The target is a viral A-type inclusion protein from a Saprospiraceae bacterium.

Target sequence: MRITLFLLISFFCSCNEKQKAAEPAQNPLYEEVMAIHDQVMPEMTTIHNLKKDLKALEKPETKDIILAQVKGLNDADEAMMTWMAAFKVPEDKTQEEAYLLLEKEKIKQVSDLMYASMESAKKMIDSLQIQNK

Starting antibody Fv, with heavy (H:) and light (L:) chains each numbered sequentially: VH: DVQLQESGPSLVKPSQTLSLTCSVTGDSFYLAFWSWIRKFPGNRLEYMGYVGYKGETLYNPSLKSRISITRDTSKNQYYLDLNSVTTEDTATYYCANYPLDYWGQGTLVTVSA VL: DIVLTQSPATLSVTPGNSVSLSCRASQSILDDLHWYQQKSHESPRLLIKAASERLSGIPSRFSGSGSGTDFTLSINSVETEDFGMYFCQQGFDLIRTFGGGTKLEIK

All structures here are modelled, so every effect on binding is a prediction rather than a measurement.

The first trial makes H:E56->V in CDR-H2 and L:K49->H in the framework, and ranks about the same as the start. H:V56 only grazes target residue L8 (target residues carry no prefix), while L:H49 trades a salt bridge with E78 for contact with M1 and R2. The template, meaning the best design so far, remains the starting Fv.

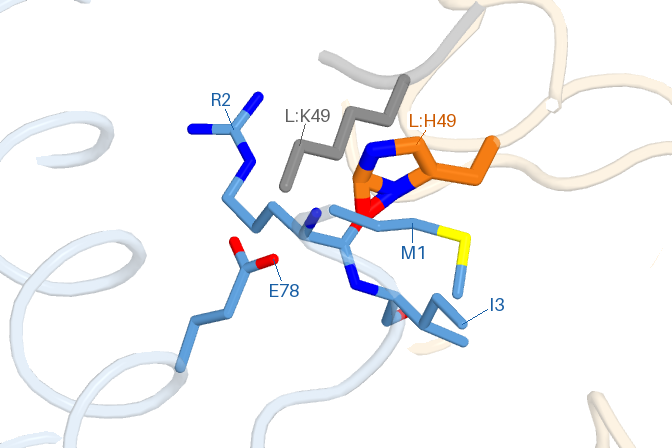
L:K49->H with the old side chain gray, the new one orange, and target residues M1, R2, I3 and E78 blue. Only one of the repeated predictions is pictured each time, with dashes for its possible hydrogen bonds; the description keeps to bonds found in a majority of the models.

L:D93->T in CDR-L3 ranks far worse. The aspartate only brushes H48, yet with threonine the complex cannot be modelled with confidence. The contacts do not explain so large a drop, and the replacement is discarded.

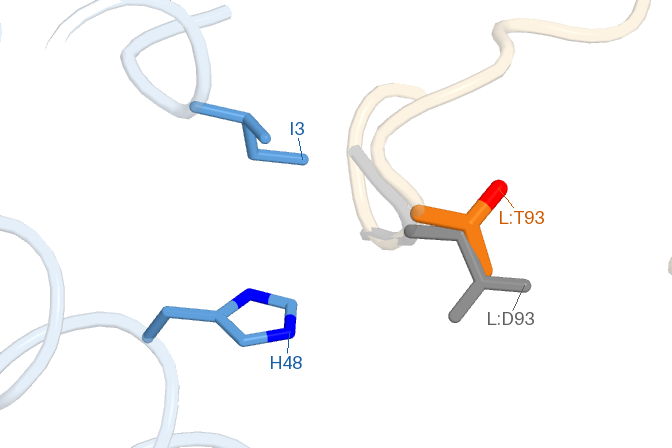
L:D93->T near target I3 and H48.

L:G91->A, in the same loop, leaves the ranking essentially unchanged. Either residue makes only glancing contact with K51, so the added methyl seems tolerated but idle. The template keeps glycine.

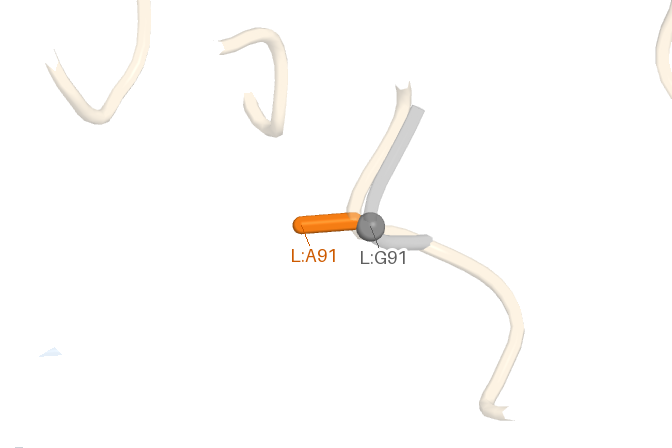
L:G91->A, with no target residue near enough to draw.

H:A32->Q in CDR-H1 together with H:P99->K in CDR-H3 is computed to be favorable. Where alanine skimmed M84, H:Q32 rests against A85. The proline had no persistent partner, whereas H:K99 forms a salt bridge with D77 and lies against M81, a natural fit for a charged tip on a long aliphatic stem. The pose shifts and L:D32 loses its hydrogen bond to N74. Neither replacement can be credited alone, and both enter the template.

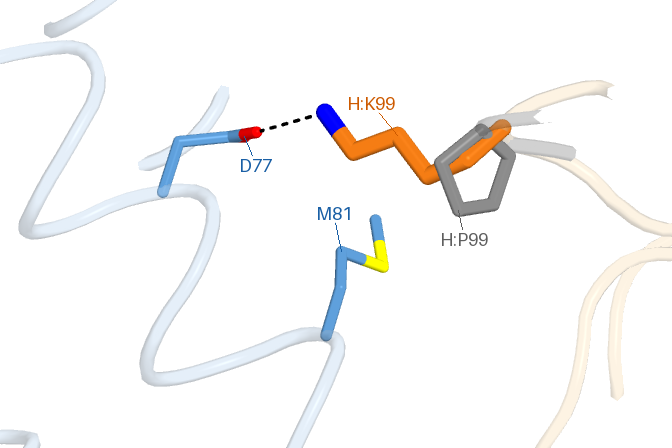
H:P99->K beside target D77 and M81.

With L:L30->F in CDR-L1, the modelled interaction gets stronger. Leucine touches K55 and V70, and phenylalanine keeps these while reaching I66 and L67, probably covering this hydrophobic patch more fully. As the pose adjusts, L:D31 gains a salt bridge with K71 and H:Y53 meets M41, although L:S67 loses its hydrogen bond to K63. The phenylalanine is carried forward.

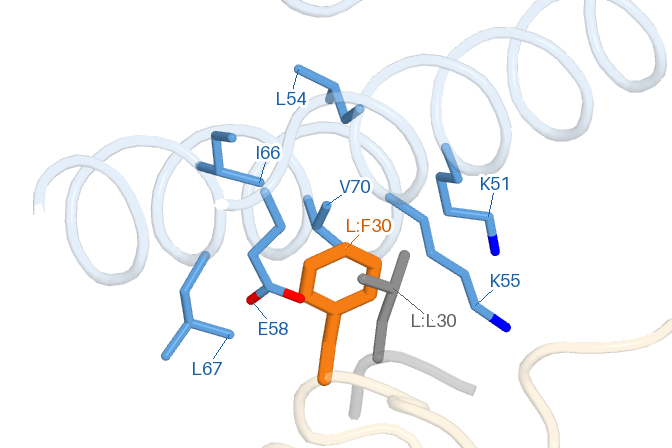
L:L30->F among target residues including K55, I66, L67 and V70.

Pairing H:F33->Y in CDR-H1 with L:F92->D in CDR-L3 underperforms in silico. H:Y33 retains M41 and M84 and adds M81. L:D92 makes a salt bridge with K55 but gives up the ring's packing against K51, K52 and K55. Lysine stems offer considerable nonpolar surface, and uncovering them may cost more than the charge pair returns. Neither replacement is kept.

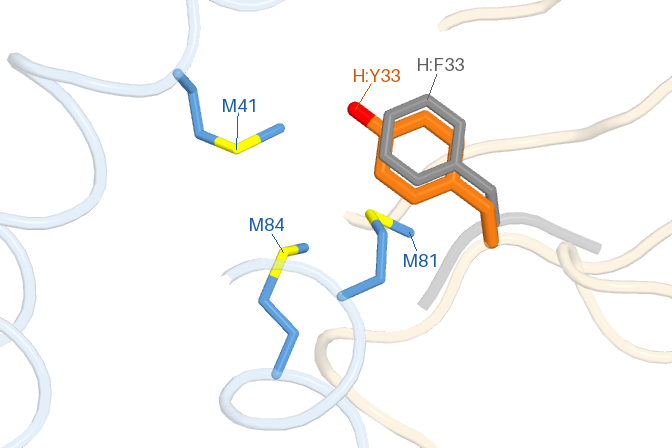
H:F33->Y with target M41, M81 and M84.

The next trial combines H:D101->A in CDR-H3, L:D31->E in CDR-L1 and L:D93->E in CDR-L3, and is expected to enhance affinity. H:A101, like the aspartate, has no lasting target contact. L:E31 preserves the L67 contact and K71 salt bridge, and L:E93 grazes K52 as well as H48. Longer acids may reach the lysines more comfortably, but these small differences do not clearly explain the gain. All three join the template.

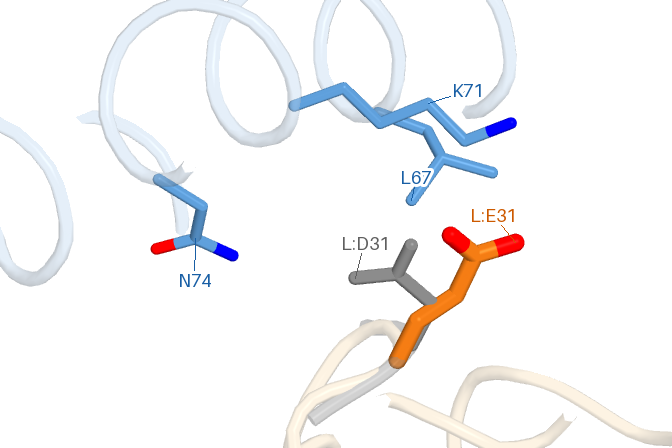
L:D31->E alongside target L67, K71 and N74.

H:Q32->R with the reversion L:E31->D ranks worse. Locally little changes, as arginine still lies on A85 and aspartate still engages L67 and K71. In CDR-H2, however, both the H:Y53 hydrogen bond and the H:K54 salt bridge to D38 disappear. That indirect loss may be the cost, and the template stands.

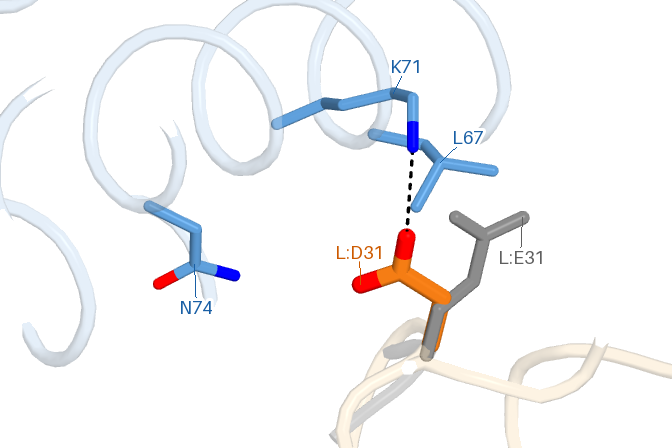
L:E31->D alongside target L67, K71 and N74.

Making L:F30->L, L:E31->W and L:L94->E at once is computed to be strongly unfavorable. Leucine no longer reaches I66. Tryptophan sits against L67 and hydrogen-bonds to its backbone but cannot replace the salt bridge with K71. In CDR-L3, glutamate abandons the leucine's contact with H48. L:Q27 also stops packing against K55, and the bond from L:D32 to N74, which the template had regained, breaks. The losses plausibly add up, and the set is dropped.

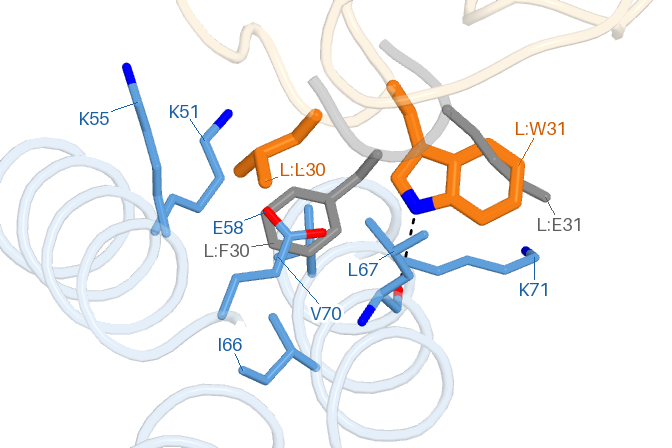
L:F30->L and L:E31->W facing target residues including K55, I66, L67, V70 and K71.

L:Q27->W in CDR-L1 is expected to reduce affinity sharply. Glutamine both leans on K55 and hydrogen-bonds to it. Tryptophan keeps the packing but has no side-chain oxygen to accept that bond. The L:S28 backbone bond to K55 and the distant H:K54 salt bridge with D38 go too, suggesting that the bulky ring disturbs the wider fit. Glutamine stays.

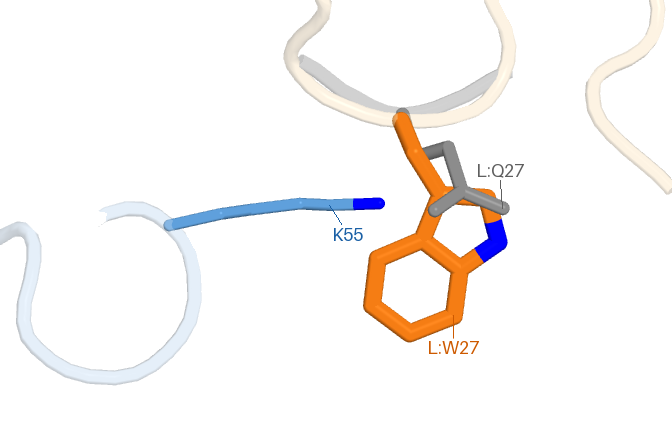
L:Q27->W next to target K55.

H:F33->L comes out about level with the template. Leucine contacts M81 instead of M41 and M84, while L:E93 gains a salt bridge with K52 and L:E31 loses its own with K71. The flexible methionines seem to accommodate different hydrophobic shapes, but without a gain the template is unchanged.

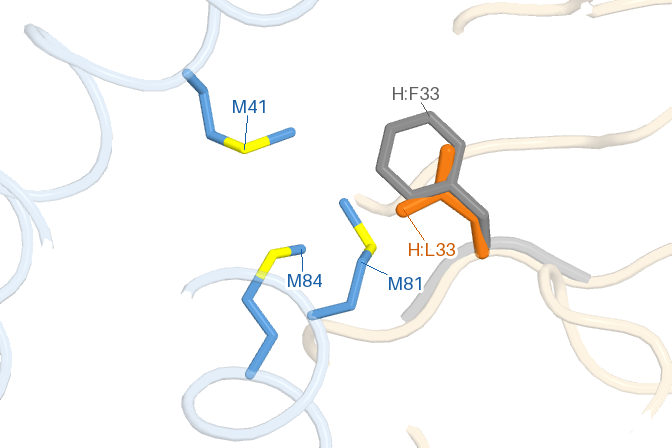
H:F33->L amid target M41, M81 and M84.

With H:Y30->V in CDR-H1 plus L:F30->D and L:E31->Q, the modelled interaction gets much weaker. Valine loses only marginal contacts with target Y30 and M34. L:D30 retains just L67, placing a charge against the hydrophobic patch, and neutral L:Q31 holds neither L67 nor K71. H:Q32 also leaves A85, and L:Q27 leaves K55. The light-chain replacements look the likelier cause, though they are not isolated, and nothing is retained.

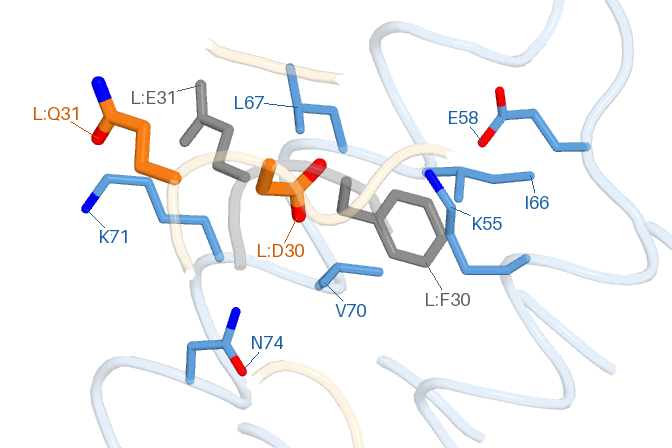
L:F30->D and L:E31->Q opposite target residues including K55, I66, L67, V70 and K71.

H:K99->R is computed to be roughly neutral. Arginine reproduces the salt bridge with D77 and the packing against M81, so either long cation appears to serve. Lysine remains in the template.

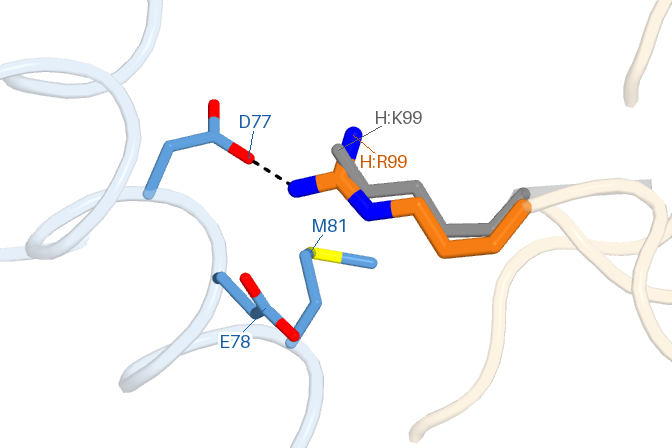
H:K99->R by target D77, E78 and M81.

A trial of H:Y53->I in CDR-H2 with L:S28->W and L:F30->Y in CDR-L1 underperforms in silico. Isoleucine touches D38, M41 and P42 but forfeits H37, M84 and the hydrogen bond to D38. L:W28 rests on K55 in place of hydrogen bonds to K55 and E58, and L:Y30 moves from K55 and I66 toward K71 and N74. The pose shifts, bringing H:L31 to H37 and parting H:K54 from D38. Lost polar contacts may outweigh the new packing, and the template is kept.

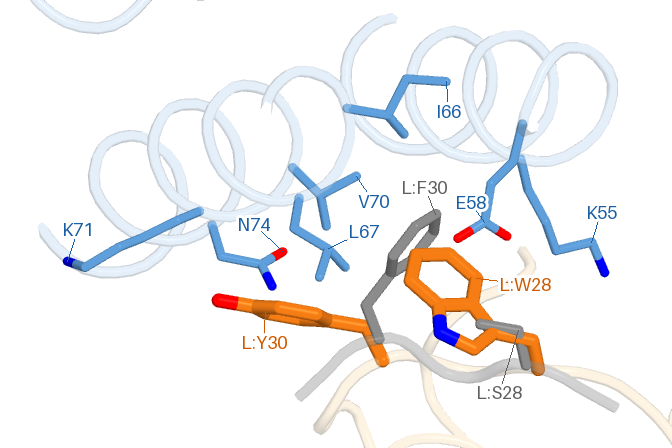
L:F30->Y and L:S28->W with target residues including K55, E58, I66, K71 and N74.

L:F92->I and L:L94->I together are expected to reduce affinity. L:I94 meets H48 as leucine does. L:I92 gains a backbone hydrogen bond to H48 but no longer covers K51, K52 and K55, which again suggests that the broad ring suits those lysines. Both are set aside.

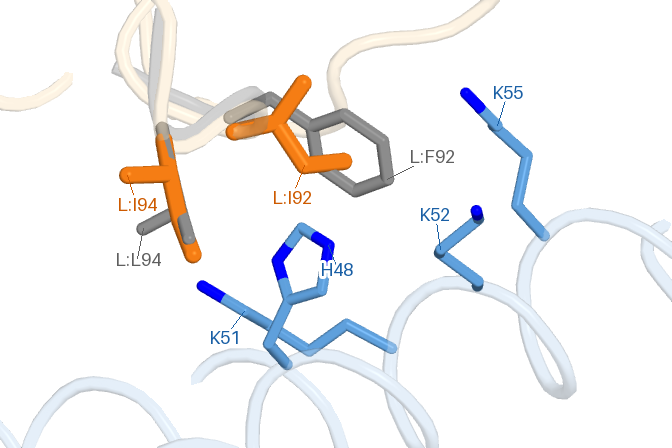
L:F92->I and L:L94->I near target H48, K51, K52 and K55.

H:K99->Y with L:F92->Q ranks worse. Tyrosine lies against E78 and M81 but offers D77 a hydrogen bond instead of a salt bridge, and L:Q92 merely skims H48 and K55. The H:Y53 bond to D38 and the L:E31 bridge to K71 are also lost. Either replacement could be responsible, and neither is adopted.

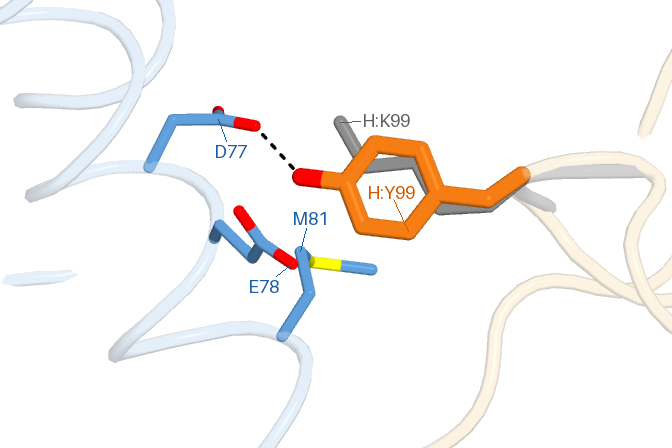
H:K99->Y by target D77, E78 and M81.

The best design overall carries H:A32->Q, H:P99->K, H:D101->A, L:L30->F, L:D31->E and L:D93->E. It ranks far better than the start, and its interface is predicted with confidence.

Its sequence: VH: DVQLQESGPSLVKPSQTLSLTCSVTGDSFYLQFWSWIRKFPGNRLEYMGYVGYKGETLYNPSLKSRISITRDTSKNQYYLDLNSVTTEDTATYYCANYKLAYWGQGTLVTVSA VL: DIVLTQSPATLSVTPGNSVSLSCRASQSIFEDLHWYQQKSHESPRLLIKAASERLSGIPSRFSGSGSGTDFTLSINSVETEDFGMYFCQQGFELIRTFGGGTKLEIK

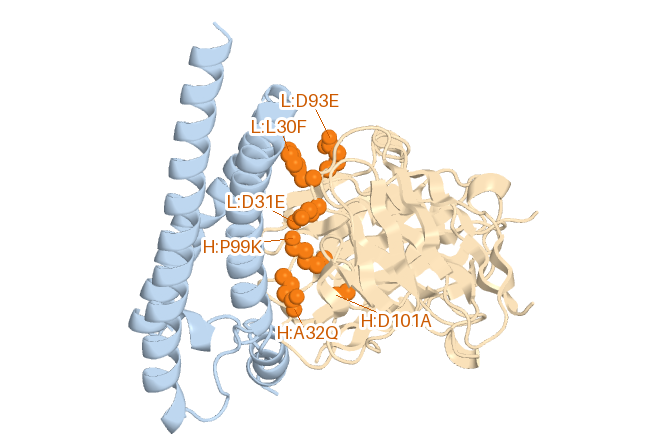
The final complex, with the target pale blue, the binder pale orange and side chains that differ from the start as orange spheres.

For this target, the predictions favor hydrophobic packing bordered by complementary charges. On the light chain, that means phenylalanine at L:30 over I66, L67 and V70, the only gain traced to a single replacement. The ring of L:F92 across K51, K52 and K55 also appears important, though it is only ever replaced alongside other residues. Around these sit hydrogen-bonding L:Q27 and L:S28 at K55, acids at L:31 and L:32 facing K71 and K51, and a nonpolar L:94 on H48. An acid at L:93 seems preferred despite its slight contacts.

On the heavy chain, the models favor a long cation at H:99 for D77 and M81, with H:Q32 on A85. Hydrophobic H:L31 and H:F33 cover the methionine-rich surface, with leucine tolerated at H:33, while H:Y53 and H:K54 hold D38. The predictions argue against putting tryptophan in place of the polar CDR-L1 residues, putting acids where L:30, L:92 and L:94 provide packing, and any combination that loosens the contacts with D38.